The surface covered by this antibody Fv takes in several helices of a bacterial XRE family transcriptional regulator, along with a short strand, a neighbouring loop and the acidic start of the C-terminal tail. The structures and outcomes described here all come from computational prediction, and none has been tested at the bench.

Target: MSVTVNNRFAVLLAEKRVKERRNISLQEVAKGTGISRQSLYAWENNDVHRFDDVIINALCQYFGIKPGELFEYIEDETPPPAKKKK

Starting Fv: VH: QVQLVQSGGGVVQPRRSLRLSCAASGFTIIKYQMHWVRQAPGKGLEWVAVIMSYSGSQYYADSVKGRFTVSRDNSKNTLYLQMNSLRAEDTSVYYCARPLSYRPRGGRRRRFLATWGQGTLVTVSS VL: QPVLTQPPSASGSPGQRVTISCSGSSSNFGSYAINWYQQLPGTAPKLLIYSNNKRPSGVPDRFSGSKSGTSASLAISGLQSEDEAVYYCAAYVNTPDQPWVFGGGTKLTVL

Co-folded model of the target and the binder:
């Protein structure tokens, strides 16, 4: 029940920053992908709830990956609260 | 077992610097966004800064941008707030906080600040 | 950008029910989940209600939350003297410069 789709944008950005030995800003990513900074922030924050194939294509091209590498299906952080003793 | 323990506060003069620490236990800090929230004496809560999970991107409230820097040391599992060019209006109790999130069925992801540090008072004398 | 408005104070007698309101600016409020934080004197805020109406472990069931239209409410039944605190509503918003919006807080006095 607590399993959901997460995206790996924040991880991919971290890996690219390490590989290129520089602090790539979201503004730079926006320029390289055509995606707004606000949208990239939502991806970074795992707040995207609707996935647009135009954005997916741009991110895949930017990172040099396939769409399956952009997503994961994992447990959510907070299951519904369990009842405590009565 | 999830706990945030803060240190580093004190009384400082205007235009001086201070670094706050927030040591995390019971979770790995890189996996979560980490926030700083402050509260001026007798006032409400004000968001200050965040460092994002994994990427480490930093975002700031306009009132502190250019003066404060949020960072983390993943090997020490510790969050920091470097406060430079301090002003009297920065006098506050500073809290670190960790949000959790989940996605309800068919809905948007929801977030809440689940764990708070005990708070650290910073007084900038005027 | 959204503003959460709370009354500055509220009061009730022991054993009574009190509600604290939280109103938002109209267009975006319906899309936000409202959280409530309790701040006892001299302590850090503590999560009391999340996702409009859910209680984390350890929060008594006499605390409840609801949301309708442009308003959310925290209800406290069976009021006790230790409930005297400041109560904040809050929302996460998707903006990098201000991801958290807090209401101004309501100081609850137990008469």
């Amino acid at each position: 029940m607590s399993v959901t789709v997460n995206n790996r944008f924040a991880v991919l950005l971290a890996e690219k920053r390490v590989k290129e030995r520089r602090n790539i800003s979201l503004q730079e990513v926006a320029k390289g992908t055509g995606i707004s900074r606000q949208s990239l922030y939502a991806w970074e924050n795992n707040d995207v709830h609707r996935f647009d194939d135009v954005i997916i294509n741009a991110l895949c091209q930017y990172f040099g990956i396939k769409p399956g590498e952009l997503f994961e299906y994992i447990e959510d952080e907070t299951p519904p609260p369990a009842k405590k003793k009565k | 077992q999830v706990q945030l323990v803060q240190s580093g506060g004190g009384v400082v003069q205007p235009r001086r610097s201070l670094r706050l620490s927030c040591a995390a236990s019971g979770f790995t800090i890189i996996k979560y966004q980490m926030h700083w929230v402050r509260q001026a004496p007798g006032k409400g809560l004000e968001w200050v800064a965040v460092i994002m999970s994994y990427s480490g991107s930093q975002y700031y409230a306009d009132s502190v941008k250019g003066r404060f820097t949020v960072s983390r040391d993943n090997s020490k599992n510790t969050l920091y707030l470097q406060m430079n060019s301090l002003r009297a209006e920065d006098t506050s109790v500073y809290y670190c906080a960790r949000p959790l999130s989940y996605r309800p069925r068919g809905g948007r992801r929801r977030r809440f600040l689940a764990t708070w540090g005990q708070g650290t008072l910073v007084t900038v004398s005027s | 950008q959204p503003v959460l408005t709370q009354p500055p104070s509220a009061s009730g007698s022991p054993g009574q029910r009190v509600t604290i309101s939280c109103s938002g600016s109209s267009s975006n409020f319906g899309s936000y989940a409202i959280n409530w934080y309790q701040q006892l004197p001299g302590t850090a805020p503590k999560l009391l209600i999340y996702s409009n109406n859910k209680r984390p472990s350890g929060v008594p069931d006499r605390f409840s939350g609801s949301k309708s239209g442009t308003s959310a409410s925290l209800a406290i039944s069976g009021l006790q003297s230790e409930d005297e605190a400041v109560y904040y509503c809050a929302a996460y918003v998707n903006t990098p410069d201000q991801p958290w919006v807090f209401g101004g807080g309501t100081k609850l006095t137990v008469l």

Numbering runs sequentially along each chain. H: and L: mark the heavy and light chains, and residues without a prefix belong to the target. At the start, CDR-H2 lies against the helices around Arg17 and Glu44, CDR-L3 sits by Tyr41, and the arginine-rich CDR-H3 reaches the Asn46 to His49 loop and the tail. Each mutant is built on and compared with the baseline, meaning the best design so far.

With L:N94L, in CDR-L3, the modelled interface improves. The asparagine rests only on Tyr41, whereas leucine also lies against Ala42, Asn45 and Asp47. Asp47 gives up its bonds to H:Arg111 and L:Tyr92 and gains one to the H:Arg109 backbone. The broader fit of the nonpolar side chain may be what helps, and this mutant becomes the baseline.

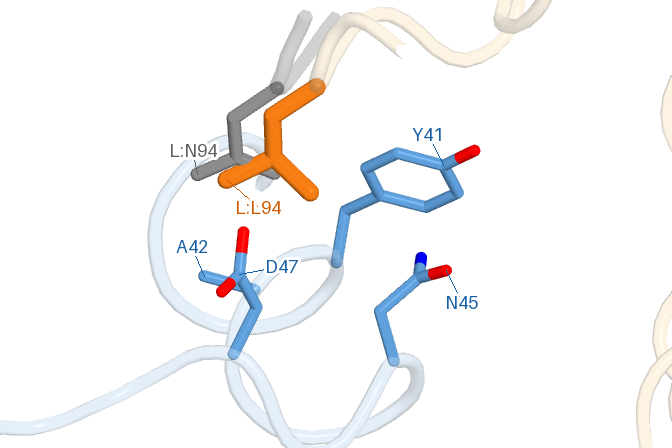
L:N94L beside Tyr41, Ala42, Asn45 and Asp47, with the old side chain gray, the new one orange and target residues blue. These views use one predicted model apiece and draw its polar contacts as dashes; the discussion ignores those that don't recur across predictions.

Combining H:G56Q with H:R103Q is predicted to weaken binding sharply. Position 56, in CDR-H2, only grazes Arg17 with either residue. In CDR-H3, H:Arg103 hydrogen-bonds to the Val48 backbone, leans on His49 and bonds to Asp76 through its own backbone; glutamine trades all that for contact with Thr4. That looks costly, but losing a flexible glycine could matter too. Neither replacement is kept.

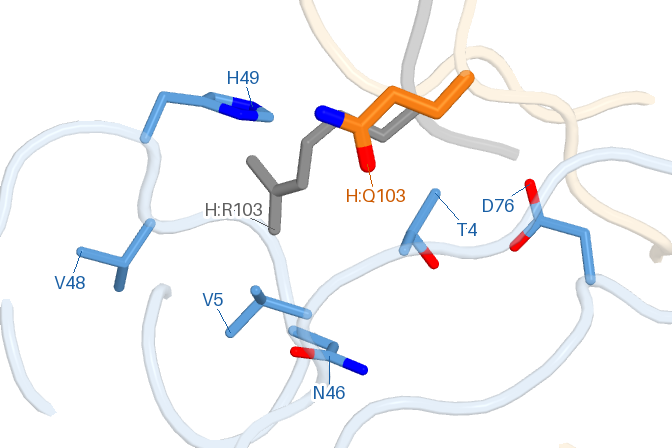
H:R103Q with Thr4, Val5, Asn46, Val48, His49 and Asp76.

H:F112A together with L:P96Y makes the modelled interface deteriorate badly. Alanine in CDR-H3 loses the phenylalanine's contact with Pro79, and H:Leu100, H:Ser101 and H:Tyr102 lose contacts with the tail. Tyrosine in CDR-L3 touches Arg37 as well as Tyr41. The large phenylalanine may support the shape of its loop, though this pair cannot separate that from any harm done by the tyrosine. The baseline stands.

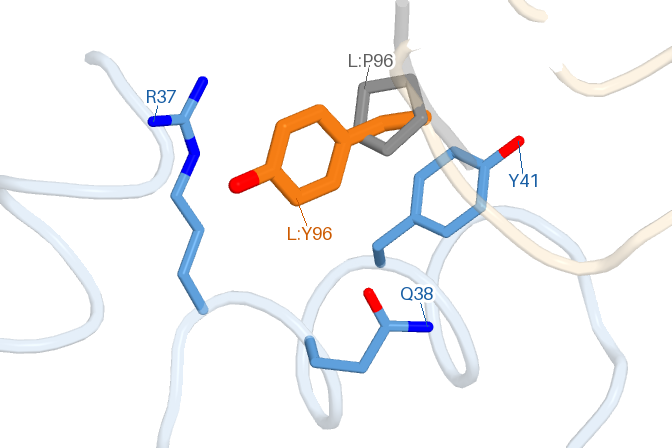
L:P96Y near Arg37, Gln38 and Tyr41.

The CDR-H2 replacement H:Y54R is predicted to strengthen binding. Tyrosine sits on Ala10 and Val11; arginine keeps the Val11 contact and forms a salt bridge with Glu72. Its long stem and charged tip plausibly suit a nonpolar patch with an acid nearby. H:Tyr59 also picks up Leu26, while CDR-H3 loses some tail contacts. H:Arg54 joins the baseline.

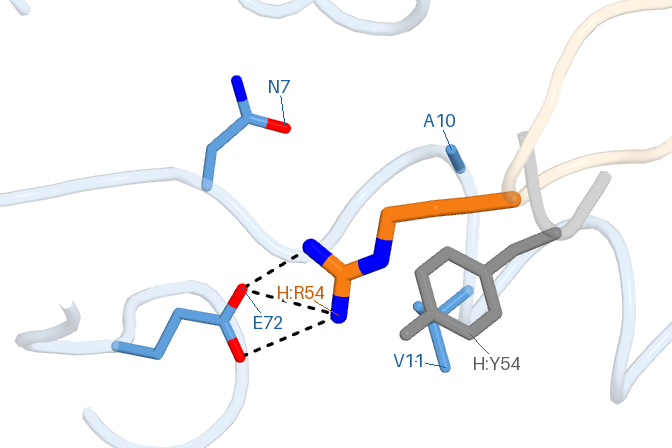
H:Y54R with Asn7, Ala10, Val11 and Glu72.

L:L94R leaves predicted binding about where it was. Leucine's packing on Tyr41, Ala42 and Asp47 gives way to glancing contacts, but Asp47 regains its bonds to H:Arg111 and L:Tyr92. Those may compensate, so close packing at position 94 is apparently not the only workable arrangement. Leucine stays.

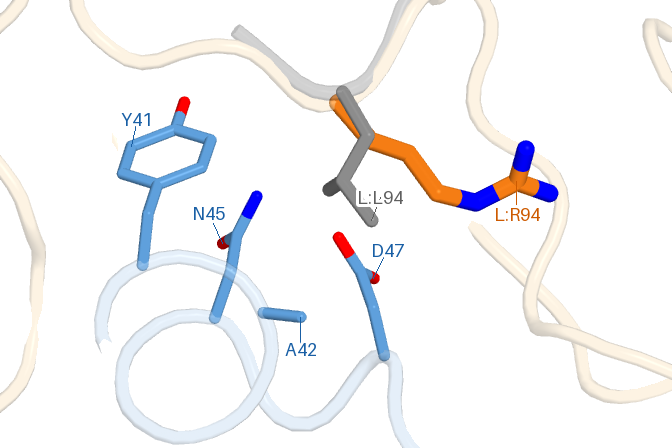
L:L94R beside Tyr41, Ala42, Asn45 and Asp47.

The modelled interface is much the same after H:Y102L, in CDR-H3. The tyrosine ring lies against Pro79, which leucine only brushes, and nearby arginines gain salt bridges to Asp47 and Asp76. Either the ring contributes little or the new pairings offset its loss. The replacement is not carried forward.

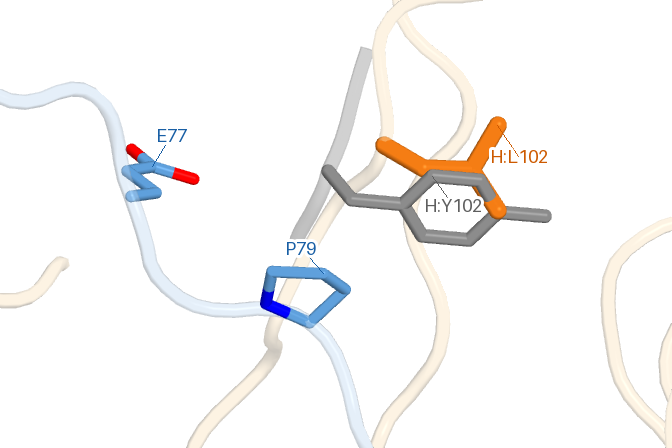
H:Y102L next to Glu77 and Pro79.

H:S55V, in CDR-H2, causes a large deterioration of the modelled interface. Serine fits against Ala10 and Glu44, hydrogen-bonds to Glu44, and bonds to Arg17 through its backbone. Valine touches Ala10 and Ala14 but makes neither bond, and H:Met52 and H:Arg54 lose packing too. A branched side chain without a hydroxyl seems a poor match for this polar spot, so serine is retained.

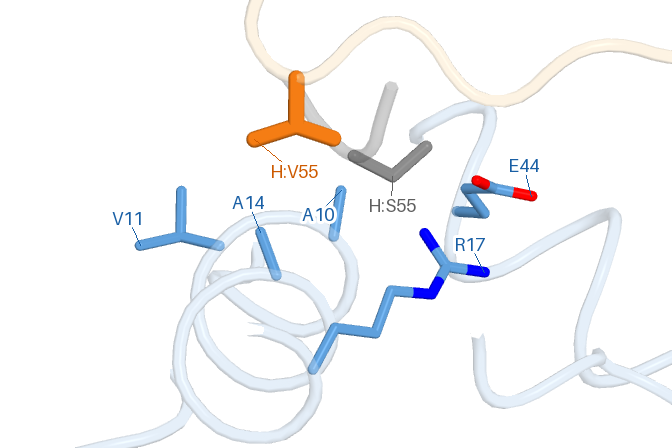
H:S55V among Ala10, Val11, Ala14, Arg17 and Glu44.

Predicted binding hardly changes with L:R55K. This CDR-L2 arginine only skims Pro81, Ala82 and Lys83, and lysine skims Lys83 alone. That is unsurprising for a swap that preserves charge at the edge of the site, and the baseline is unchanged.

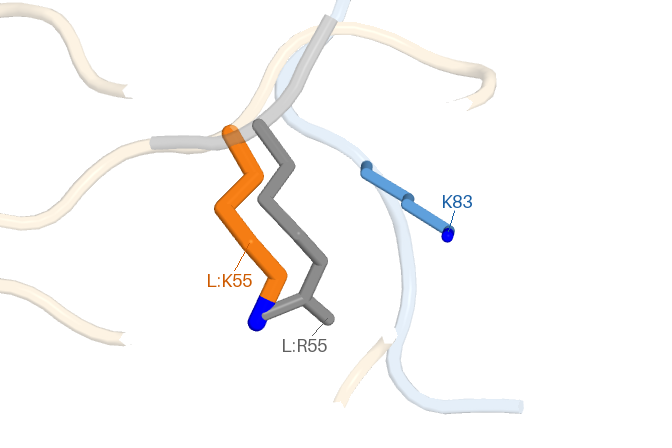
L:R55K near Lys83.

When L:Y92F and L:P96I are made together in CDR-L3, the modelled interface improves. Phenylalanine lacks the hydroxyl, and the tyrosine's hydrogen bonds to Tyr41 and Asn45 disappear. Isoleucine rests on Arg37 and Tyr41, as proline does in the baseline. The contacts do not explain the gain, and neither replacement can be credited alone. Both enter the baseline.

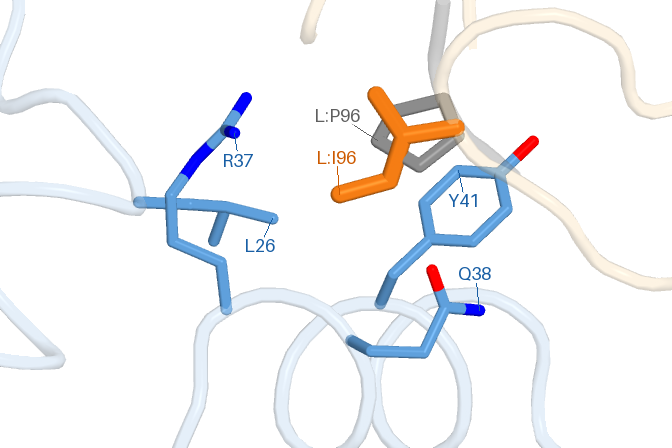
L:P96I with Leu26, Arg37, Gln38 and Tyr41.

H:S55R is predicted to weaken binding greatly. The backbone bond to Arg17 survives, but the side chain now lies on Ala14 and Val18, losing serine's contact with Ala10 and hydrogen bond to Glu44. H:Arg54 also comes off Val11. As with valine, the likely problem is a larger residue that cannot reproduce the hydroxyl's fit. The mutant is dropped.

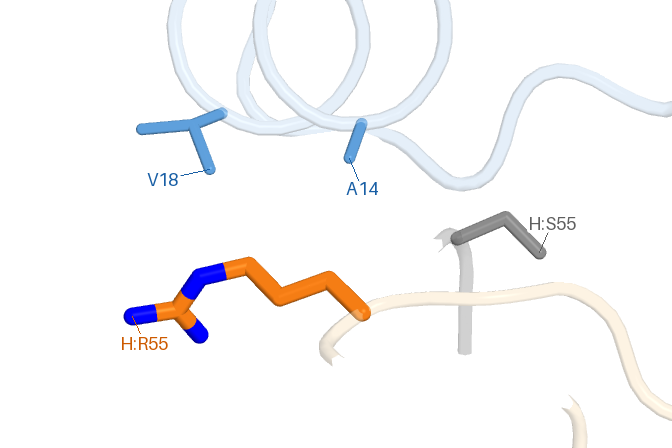
H:S55R near Ala14 and Val18, with the old binder laid onto the new pose.

With H:S57H, also in CDR-H2, the modelled interface deteriorates. Serine hydrogen-bonds to both Arg17 and Glu44. Histidine keeps a bond to Glu44, adds one to the Ile24 backbone and touches Ser25 and Leu26, but loses Arg17. A compact link between the two charged residues appears to be worth more than the wider contact, and serine remains.

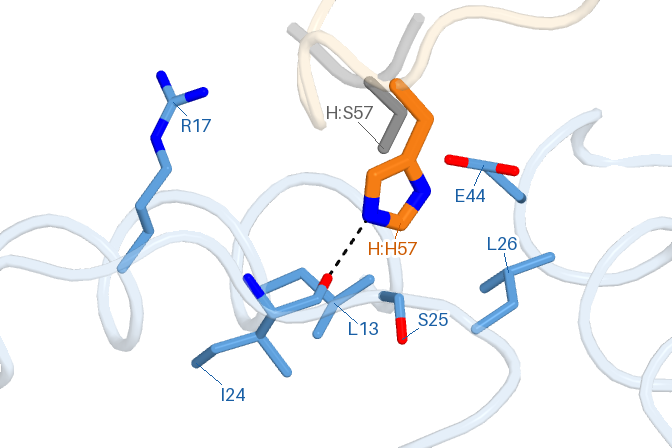
H:S57H with Leu13, Arg17, Ile24, Ser25, Leu26 and Glu44.

The CDR-L3 pair L:T95D and L:W100I has no clear effect on predicted binding. Position 95 stays at the fringe of Gln38 and Tyr41, and position 100 has no lasting target contact with either residue. L:Leu94 loses its backbone bond to Gln38 while the heavy chain gains small contacts elsewhere. Neither replacement is adopted.

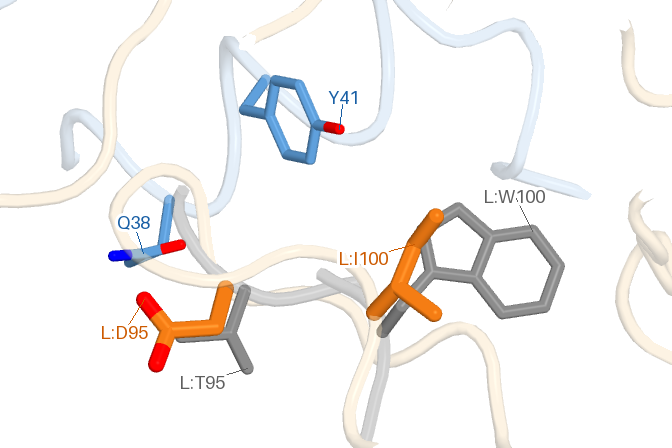
L:T95D and L:W100I, shown with Gln38 and Tyr41.

A steep drop in predicted binding follows H:Y59R. This CDR-H2 tyrosine lies against Leu26, Tyr41 and Glu44 and hydrogen-bonds to Glu44. Arginine keeps Leu26 and forms a salt bridge with Glu44, but the packing on Tyr41 and Glu44 goes. The charge pair probably cannot substitute for a ring that both covers the surface and presents a hydroxyl. Tyrosine stays.

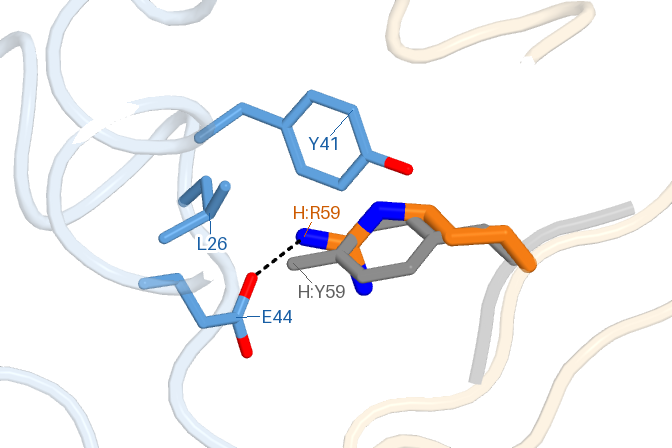
H:Y59R against Leu26, Tyr41 and Glu44.

For H:S55L plus H:S101Q, the modelled interface deteriorates severely. Leucine touches Ala10, Leu13, Ala14, Arg17 and Glu44 and keeps the backbone bond to Arg17, yet has no hydroxyl for Glu44. Position 101, in CDR-H3, remains only loosely against the tail. The earlier single replacements make position 55 the likelier cause, although this mutant does not isolate it. Both are discarded.

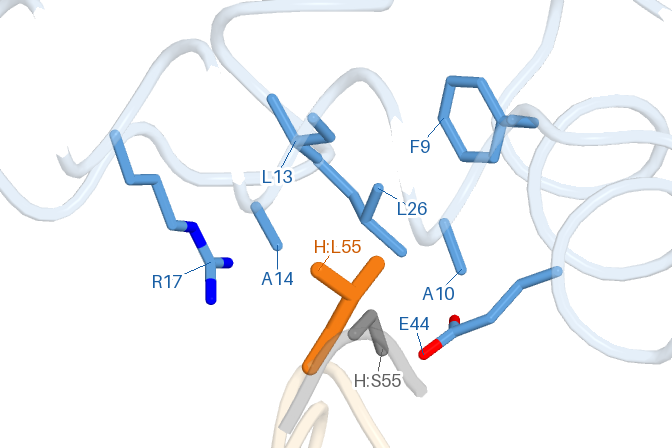
H:S55L among Phe9, Ala10, Leu13, Ala14, Arg17, Leu26 and Glu44.

H:S57D with H:R109Y is predicted to weaken binding by a wide margin. Aspartate forms a salt bridge with Arg17 but puts a negative charge beside Glu44, where serine makes a hydrogen bond. In CDR-H3, tyrosine bonds to Asn6 and lies on Asn46 and His49, giving up arginine's salt bridge with Asp76 and bond to the Asn46 backbone. Either change in charge could be responsible, and the baseline holds.

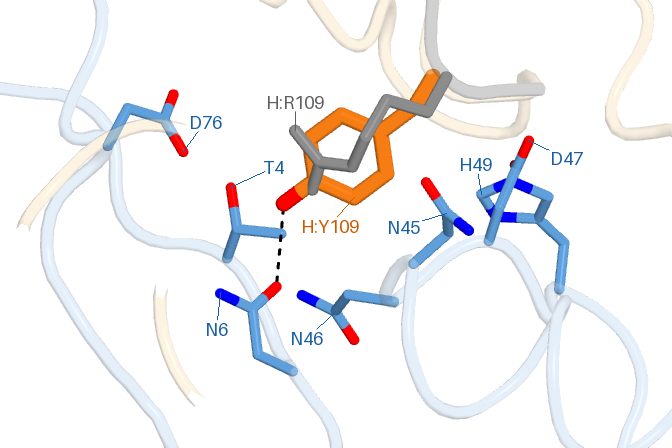
H:R109Y with Thr4, Asn6, Asn45, Asn46, Asp47, His49 and Asp76.

On its own, L:T95D leaves the modelled interface about as good as the baseline's. Aspartate hydrogen-bonds to Gln38, which threonine only grazes, but the L:Leu94 backbone loses its bond to the same residue. This looks like an even trade, and threonine is kept.

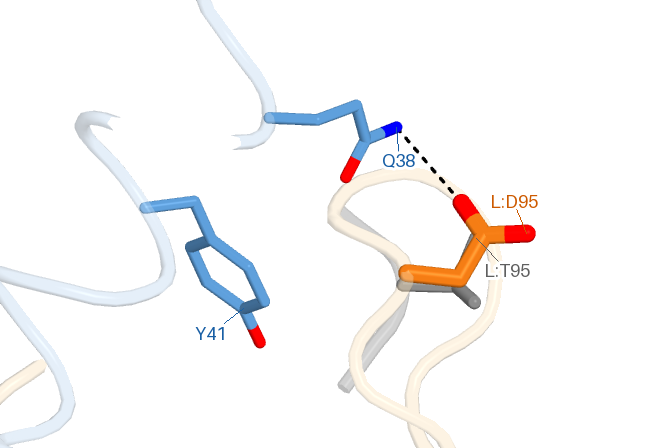
L:T95D beside Gln38 and Tyr41.

Pairing H:S101N with the framework replacement L:Y50T is predicted to weaken binding. Asparagine hydrogen-bonds to and rests on Thr78, which serine scarcely reaches, and threonine touches Pro81 where tyrosine has no stable target contact. These gains do not explain the result; removing a large framework ring might disturb the support of the loops. The pair is not kept.

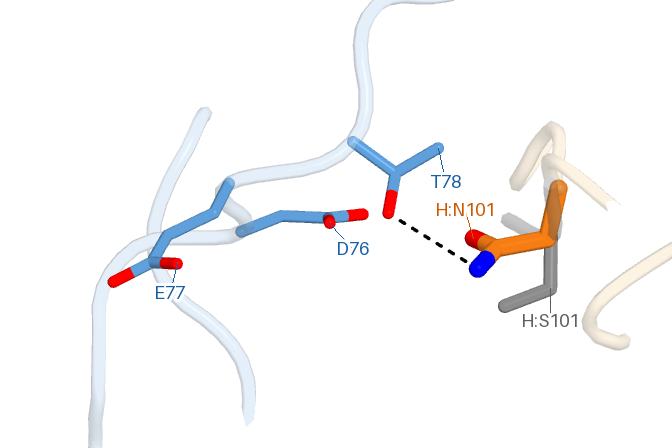
H:S101N near Asp76, Glu77 and Thr78.

The best design overall carries H:Y54R, L:Y92F, L:N94L and L:P96I. Its interface is confidently modelled, and it is predicted to bind much more strongly than the starting Fv.

Final Fv: VH: QVQLVQSGGGVVQPRRSLRLSCAASGFTIIKYQMHWVRQAPGKGLEWVAVIMSRSGSQYYADSVKGRFTVSRDNSKNTLYLQMNSLRAEDTSVYYCARPLSYRPRGGRRRRFLATWGQGTLVTVSS VL: QPVLTQPPSASGSPGQRVTISCSGSSSNFGSYAINWYQQLPGTAPKLLIYSNNKRPSGVPDRFSGSKSGTSASLAISGLQSEDEAVYYCAAFVLTIDQPWVFGGGTKLTVL

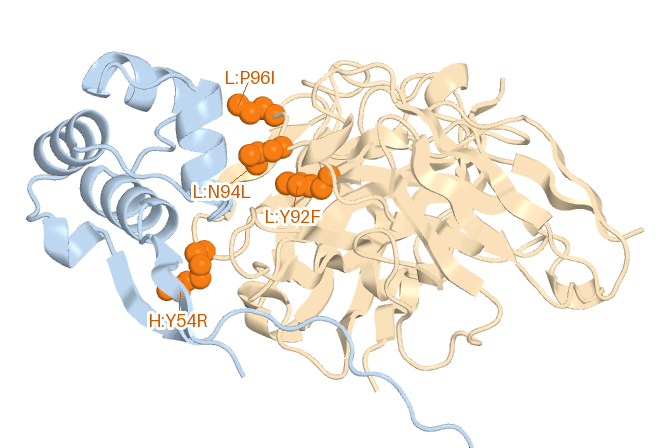
The whole final complex, with the target pale blue, the binder pale orange and side chains that differ from the start as orange spheres.

The predictions favor, above all, a close polar fit of CDR-H2 around Arg17 and Glu44. That means small hydroxyl side chains at H:Ser55 and H:Ser57, and the ring and hydroxyl of H:Tyr59 across Leu26, Tyr41 and Glu44. Arginine is preferred to tyrosine at H:54, over Val11, although its salt bridge to Glu72 does not persist in the final model. H:Gln33 and H:Met52 also meet Asn45, but are never varied.

On the Tyr41 helix, the models favor leucine over asparagine at L:94, with arginine doing about as well as leucine, and they favor L:Phe92 and L:Ile96 as a pair. In CDR-H3, arginines engage Asn45, Asn46, His49 and Asp76. H:Arg103 and H:Arg109 look worth keeping, as does H:Phe112, though the evidence for each comes from a double mutant.

The things to avoid are larger side chains at H:55 and H:57, probably a negative charge beside Glu44, and exchanging the H:Tyr59 ring for a salt bridge. The replacements tried at H:102, L:55, L:95 and L:100 make little predicted difference, and extra contacts elsewhere do not rescue a mutant that disturbs the fit around Arg17 and Glu44.